# Stepwise mutation of a nanobody against a Vibrio DUF3718 protein

The starting design was a 120-residue nanobody set against a helical surface of a DUF3718 domain-containing protein from Vibrio.

Target sequence: MGKIIISLLFLTNLSHANEMVNEYKKLSSDFIVEYIKGSDNAKEIALKQLDVDPSDSAALLRLSISLDDKQCKNIKNYYLELGSENEIQDISRAIIQRRCHFK

Starting nanobody: EVQLVESGGGLVQAGGSLRLSCAASGFTFDIPLMTWYRQAPGKEREWVAAISNDDTTVYADSVKGRFTISRDNSKNTVYLQMNSLKPEDTAVYYCNVLNFDSHRGGQQYWGQGTQVTVSS

Backbone model:
């Protein structure tokens, strides 16, 4: 009985994780296309990824390269105030702070 | 100084294959995005395929399933494998690199281009 329940939960978790991975990959692909087009949607995609994981180094980098002064709306302070885990996060946050003229 | 050199263009019959290379030098950090563009005579330049530093790839609808973008970081080189070529693929192909600069953000650089001609 417990063995069957554990196996069902395991299969359900694998399906959910696969859907989350596929969604992340689609957002990452969509970011590149929207960025090449010069679309404001590129920034919004990066923000979606940061809402899931505010420490996502790739999403911070995507945000940093997609900004101009008019695109600094909806950037949440906690994206910028988290502790640093690596150099990409540090550089990306510094670029965002400079581009958006944050104090 | 950032420099991009494309190579591998040429004349090929329809249905044939070519492999383009873009050798990049002078970069100071990991390249966030490398993009192949093409421009046919009398047409606007259009993007074809792109690859990001996390190996995410995207393709224009007109080349999906026929073209493959890849890179070799040890050589700072991006490749475009072009299979099942059609006369409509005739164009000058350009490499574009977005270089990450912590002071200025992304900076775009262009190569000189390589001619691809597909005969029927």
């Amino acid at each position: 009985m417990g063995k069957i329940i554990i196996s069902l939960l395991f299969l359900t978790n694998l399906s959910h994780a696969n859907e989350m991975v596929n969604e992340y990959k689609k957002l990452s692909s969509d970011f590149i296309v929207e960025y090449i087009k010069g679309s404001d949607n590129a920034k919004e995609i990066a923000l979606k990824q940061l809402d899931v994981d505010p420490s996502d180094s790739a999403a911070l980098l995507r945000l940093s390269i997609s900004l101009d002064d008019k695109q600094c709306k909806n950037i949440k302070n906690y994206y910028l105030e988290l502790g640093s885990e690596n150099e990409i996060q540090d550089i990306s946050r510094a670029i965002i702070q400079r581009r958006c003229h944050f104090k | 100084e950032v420099q991009l050199v494309e190579s591998g263009g040429g004349l090929v019959q329809a249905g044939g294959s070519l492999r383009l290379s873009c050798a990049a030098s002078g970069f100071t950090f990991d390249i966030p995005l490398m993009t192949w563009y093409r421009q046919a005579p009398g047409k606007e330049r259009e993007w074809v395929a792109a690859i990001s530093n996390d190996d995410t790839t995207v393709y224009a609808d007109s080349v999906k399933g026929r073209f493959t973008i890849s890179r070799d970081n040890s050589k700072n080189t991006v490749y475009l494998q072009m299979n099942s070529l059609k006369p409509e693929d005739t164009a000058v192909y350009y490499c574009n690199v977005l270089n990450f600069d912590s002071h200025r953000g992304g900076q775009q650089y262009w190569g000189q281009g390589t001619q691809v001609t597909v005969s029927s």

Numbering is sequential along each chain, rather than by an antibody scheme. The binder's CDR2 and framework Trp47 covered the target helix spanning Ser28 to Ile36, CDR1 met target Ile32, Tyr35 and Leu61, and CDR3 reached across to target Ile91, Ile95 and Arg98.

All structures and effects were computed, and none was confirmed by experiment. Each step mutated the incumbent, the best binder so far, and was compared with it. Only improvements were carried forward.

## D54E

Asp54 in CDR2 formed a salt bridge with target Arg62. The D54E variant probably bound far less strongly, and it had no reliable pose. Glutamate keeps the charge but is longer, so the bridge may depend on exact reach.

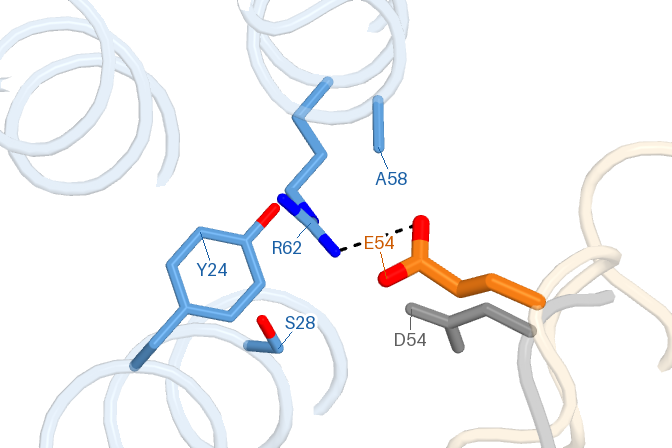
D54E near target Ala58 and Arg62, with the old side chain gray, the new one orange and target residues blue. Only one of the repeated predictions is pictured each time, with dashes for its possible hydrogen bonds; only those that persist from model to model count as bonds in the text.

## T35I/T56N/V58Q

Thr35 grazed target Ile36, while Thr56 and Val58 together covered target Ser28, Ser29, Ile32 and Val33. T35I/T56N/V58Q seemed to diminish predicted affinity. Ile35 packed on target Ile36 and Gln58 hydrogen-bonded to target Ser29, but Asn56 retained only target Ser28, and Ser102 lost its backbone hydrogen bond to target Arg98. The new polar contacts may not have repaid the lost packing.

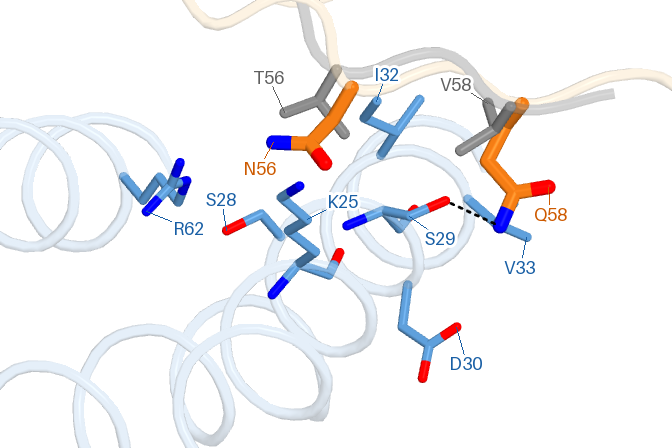
V58Q and T56N beside target Ser28, Ser29, Ile32 and Val33.

## T35G/F100Y/S102G

Thr35 lay at the edge of target Ile36, and Phe100 rested on target Leu61, Ile65, Ile91 and Ile95. Ser102 touched target Ile91 and hydrogen-bonded to target Arg98. Predicted affinity after T35G/F100Y/S102G was greatly reduced. Gly35 made no lasting contact, Tyr100 lost target Ile65, and Gly102 only brushed target Arg98. A hydroxyl in a nonpolar patch or a looser loop could have been responsible.

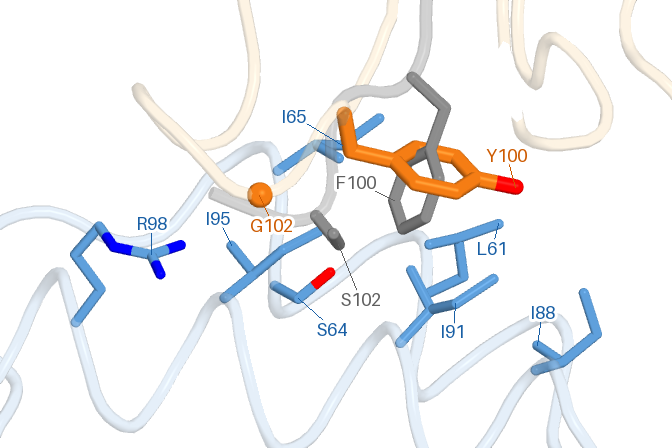
F100Y and S102G among target Leu61, Ile65, Ile91, Ile95 and Arg98.

## L33I

Leu33 in CDR1 packed against target Ile32 and Tyr35. In the L33I variant, modelled recognition of the target was intact. Ile33 exchanged target Ile32 for Ile65, and His103 lost its backbone hydrogen bond to target Arg98. Either aliphatic shape apparently suited this nonpolar spot.

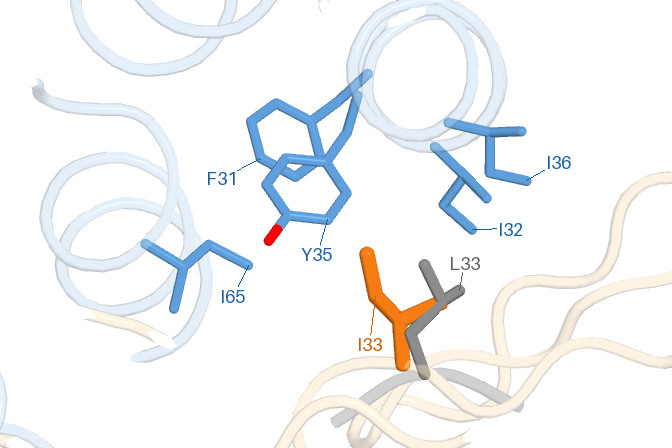
L33I near target Ile32, Tyr35 and Ile65.

## S52Y/F100Y/S102D

Ser52 skimmed target Ile32, Phe100 occupied the nonpolar patch, and Ser102 contacted target Ile91 and Arg98. The S52Y/F100Y/S102D variant was predicted to bind much less strongly. No dependable pose emerged. F100Y was shared with the earlier large loss, which made it a suspect, but it was never tested alone.

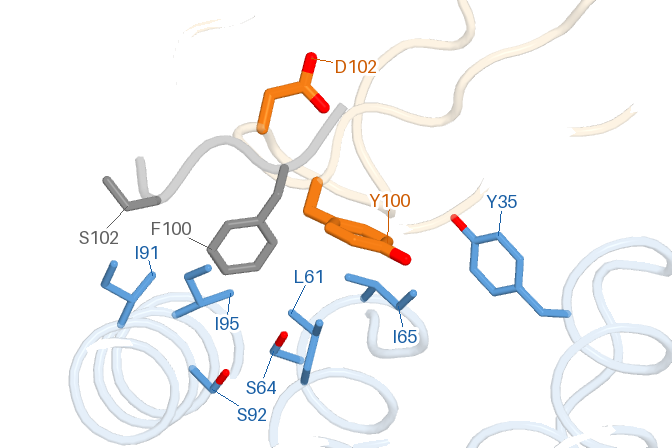
F100Y and S102D, overlaid on the incumbent's pose, near target Leu61, Ile65, Ile91 and Ile95.

## L98R

Leu98 in CDR3 lay against target Tyr35 and Ile65. L98R seemed to leave computed affinity intact. The binder's new arginine kept target Tyr35 and hydrogen-bonded to the backbone of target Ile36. The pose shifted, costing Phe100 its contacts with target Leu61 and Ile91, and Ser102 its hydrogen bond. Gains and losses may have cancelled.

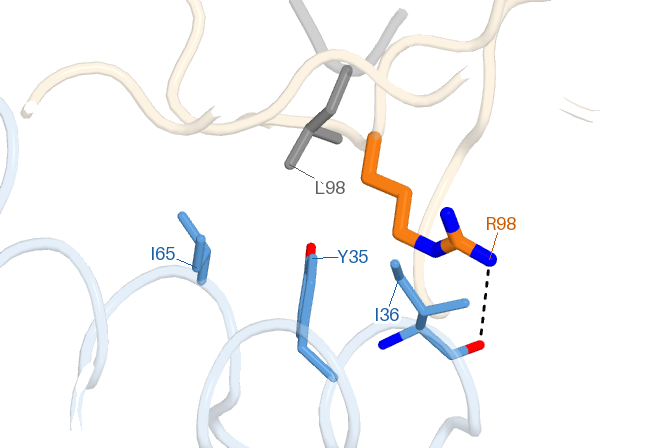
L98R beside target Tyr35, Ile36 and Ile65.

## V58A

Val58 in CDR2 packed on target Ser29, Ile32 and Val33. Predicted affinity improved after V58A, and the variant became the incumbent. The alanine touched only target Ile32, but Thr57 gained a backbone hydrogen bond to target Ser29. Ile31 reached target Ile91, while Phe100 left target Leu61 and Ile91. The smaller side chain probably let CDR2 settle closer to the helix.

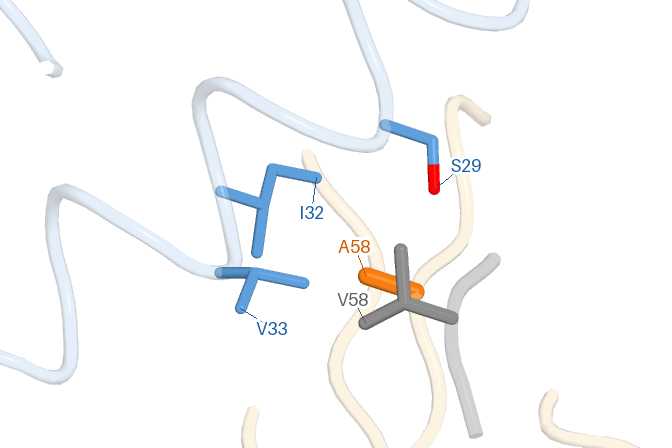
V58A against target Ser29, Ile32 and Val33.

## A58I

The binder's Ala58 rested on target Ile32. In the A58I variant, predicted recognition was far poorer. The complex had no well-defined pose, consistent with a branched side chain obstructing the close approach that alanine allowed.

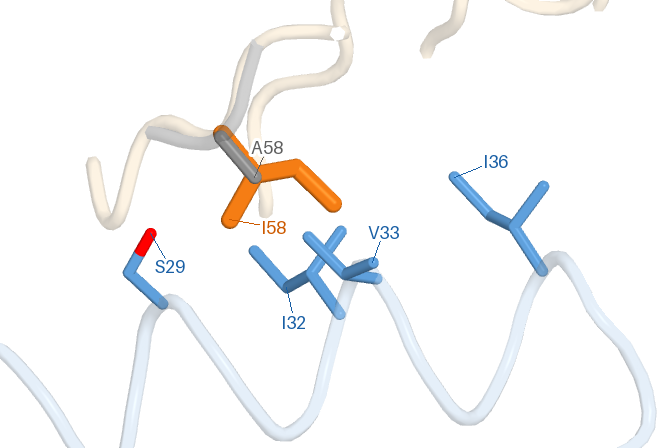
A58I, overlaid on the incumbent's pose, near target Ser29, Ile32, Val33 and Ile36.

## N53F

Asn53 in CDR2 made only glancing contact with target Ile88. The N53F variant was expected to bind more strongly and replaced the incumbent. Phe53 packed on target Ala58, Leu61 and Ile88. Its ring probably buried nonpolar surface that the small, polar amide had left uncovered.

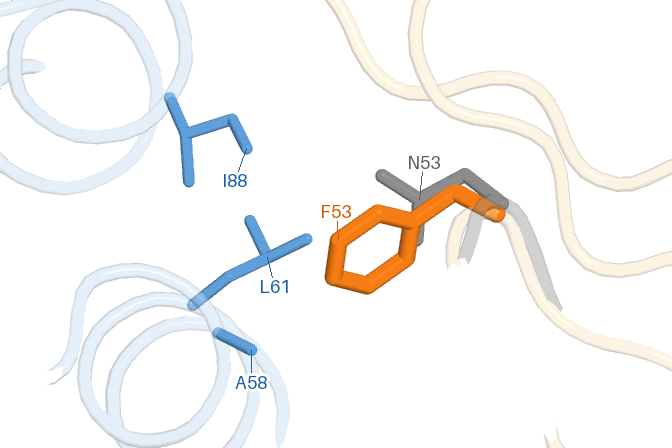
N53F beside target Ala58, Leu61 and Ile88.

## T56I/L98E/G105D

Thr56 contacted target Ser28, Ser29 and Ile32, Leu98 touched target Tyr35, and Gly105 grazed target Ile95 and Arg98. T56I/L98E/G105D seemed to enhance predicted affinity, and all three mutations were carried forward. Ile56 added target Lys25, Glu98 hydrogen-bonded to target Tyr35, and Asp105 formed salt bridges with target Arg98 and Arg99. His103 lost its backbone hydrogen bond. Each new side chain plausibly suited its surroundings, so this step alone could not assign credit.

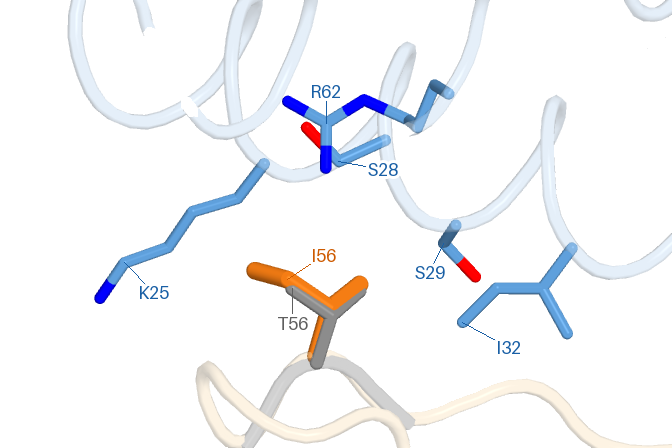
T56I beside target Lys25, Ser28, Ser29 and Ile32.

## A50G

Ala50 lay just within reach of target Ile32 and Ile36. Modelled affinity after A50G was essentially unchanged. Gly50 made no persistent contact, while binder Ala58 gained target Ser29. The methyl group apparently contributed little.

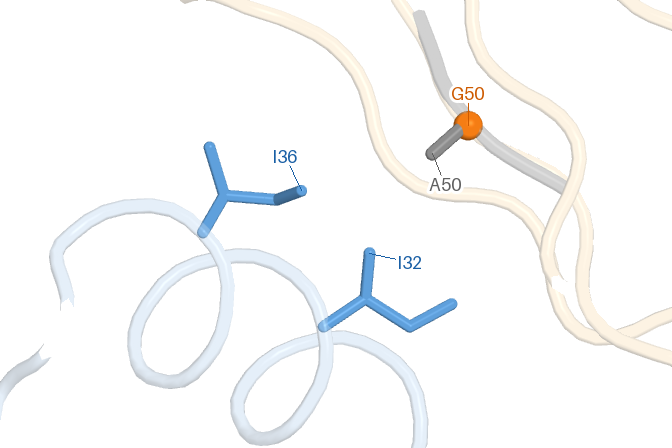
A50G near target Ile32 and Ile36.

## E98L

Glu98 packed against target Tyr35 and hydrogen-bonded to it. In the E98L variant, computed recognition was preserved. The restored leucine kept the packing without the hydrogen bond. Leucine, arginine and glutamate had all been tolerated here, suggesting that charge mattered little.

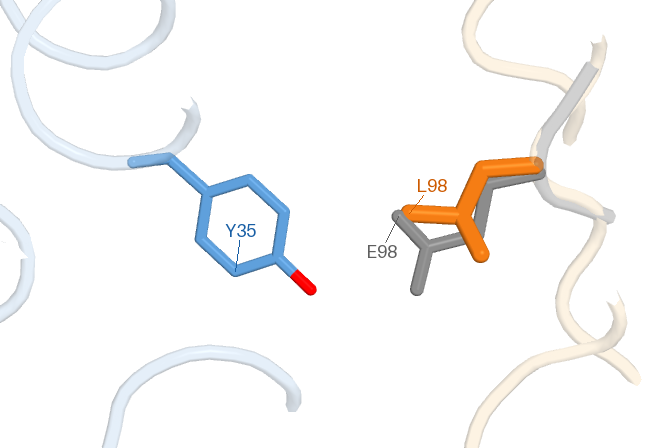
E98L beside target Tyr35.

## I31A/T35N/F53L

Ile31 packed on target Leu61, Ile88 and Ile91, Thr35 brushed target Ile36, and Phe53 covered target Ala58, Leu61 and Ile88. The I31A/T35N/F53L variant was predicted to bind about as strongly. Ala31 lost contact, Asn35 stayed marginal, and Leu53 packed on target Leu61 and Ile91. Glu98 lost its packing and Ser102 both its contacts. Binder Pro32 and Leu33 may have compensated, picking up target Leu61, Ile65 and Ile32 between them.

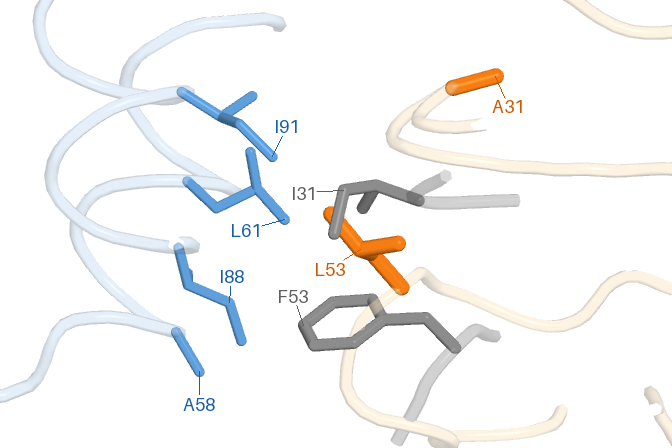
F53L and I31A near target Ala58, Leu61, Ile88 and Ile91.

## H103R

His103 in CDR3 now made only marginal contact with target Arg98. H103R seemed to leave predicted affinity where it was. Arg103 was equally peripheral, which may explain why a like charge was tolerated, although Ser102 slipped off target Ile91.

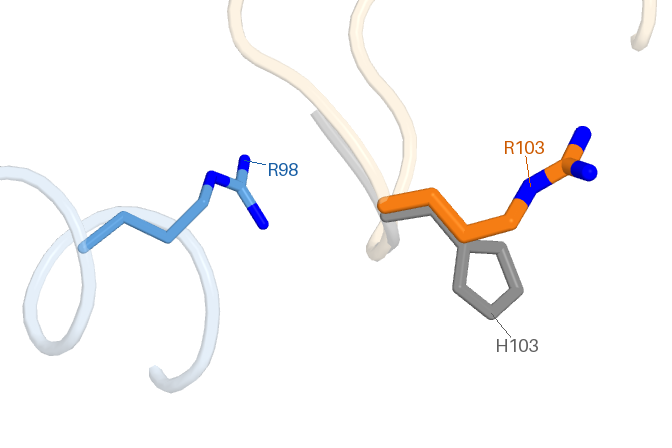
H103R near target Arg98.

## D30S/F53K/E98A

Asp30 sat near the like-charged target Glu87, Phe53 covered target Ala58, Leu61 and Ile88, and Glu98 engaged target Tyr35. Computed affinity after D30S/F53K/E98A was sharply reduced, and no pose could be trusted. A lysine charge on the nonpolar patch was a plausible cause, outweighing any relief of repulsion, but the mutations were not separated.

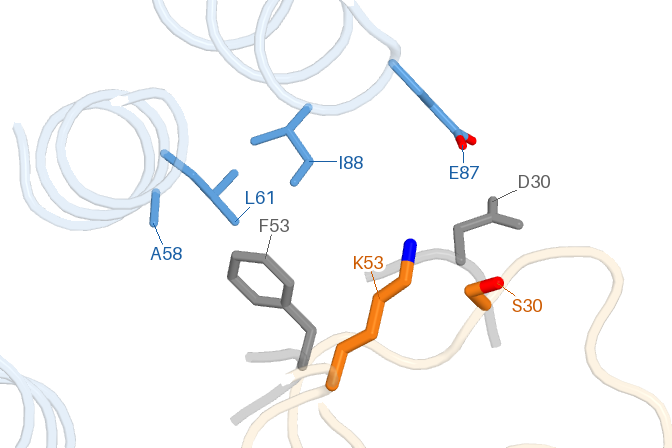
F53K and D30S, overlaid on the incumbent's pose, near target Ala58, Leu61, Glu87 and Ile88.

## I56T

Ile56 lay along target Lys25, Ser28, Ser29 and Ile32. In the I56T variant, predicted recognition remained intact. Thr56 gave up target Lys25, while Ser52 gained packing on target Ile32. Since T56I and L98E could each be reversed without clear cost, G105D was the likeliest source of their joint gain, though it was never isolated.

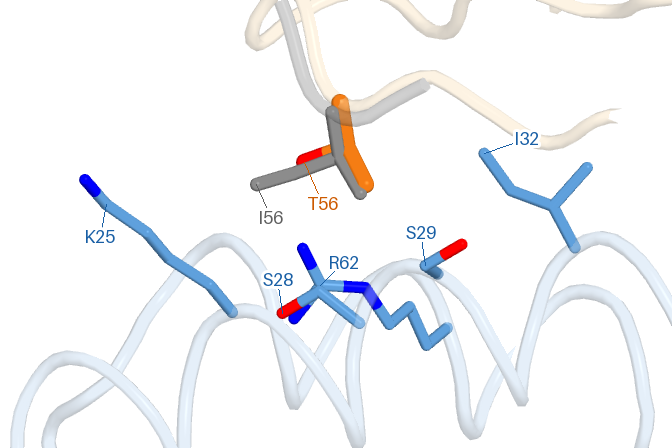
I56T beside target Lys25, Ser28, Ser29 and Ile32.

## A58Y

Binder Ala58 presented its methyl group to target Ile32. The A58Y variant was predicted to bind less strongly. Tyr58 packed on target Val33 instead. This again suggested limited room, although the contacts did not explain why tyrosine cost less than isoleucine.

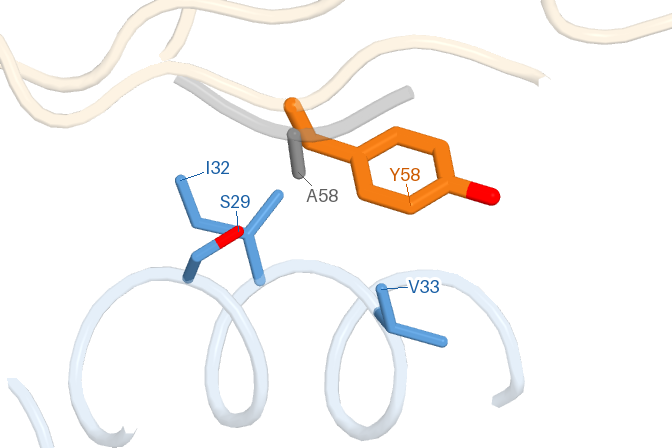
A58Y near target Ser29, Ile32 and Val33.

## I56R

Ile56 covered the target helix from Lys25 to Ile32. I56R seemed to diminish predicted affinity severely, leaving no credible pose. A long, positive side chain may have crowded the helix or been repelled by nearby target Lys25 and Arg62.

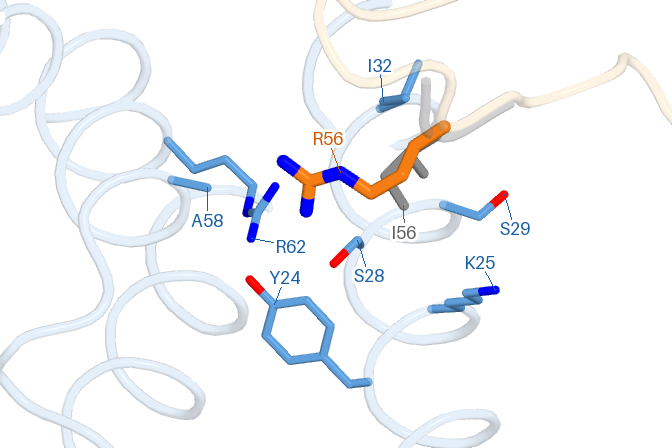
I56R, overlaid on the incumbent's pose, near target Lys25, Ser28, Ile32 and Arg62.

## The final design

The best design carried N53F/T56I/V58A/L98E/G105D. It was predicted to bind far more strongly than the starting nanobody, with a confidently modelled interface.

Final sequence: EVQLVESGGGLVQAGGSLRLSCAASGFTFDIPLMTWYRQAPGKEREWVAAISFDDITAYADSVKGRFTISRDNSKNTVYLQMNSLKPEDTAVYYCNVENFDSHRDGQQYWGQGTQVTVSS

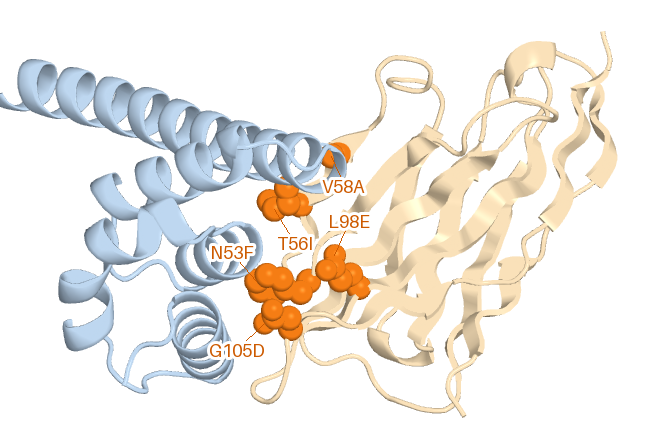
The final complex, with the target pale blue, the binder pale orange and the side chains that differ from the start as orange spheres.

## What the predictions favored

In CDR2, the predictions favored a sizeable hydrophobic side chain at binder position 53, against target Leu61 and Ile88, and aspartate at 54, paired with target Arg62. Position 56 accepted isoleucine or threonine, both compact and branched. Alanine did best at 58, where it accompanied a backbone hydrogen bond from Thr57 to target Ser29.

In CDR3, the favored design kept Phe100 on target Ile65 and Ile95 and placed Asp105 against target Arg98 and Arg99, with backbone hydrogen bonds from Ser102 and Arg104 to target Arg98. Binder Ile31, Leu33 and the unvaried Trp47 supplied further nonpolar packing. Binder positions 33, 50, 98 and 103 tolerated the single substitutions tried.

The predictions argued against glutamate at binder position 54, arginine at 56 and anything larger than alanine at 58. Lysine at 53 and tyrosine at 100 also looked unfavorable, though both were tested only alongside other mutations.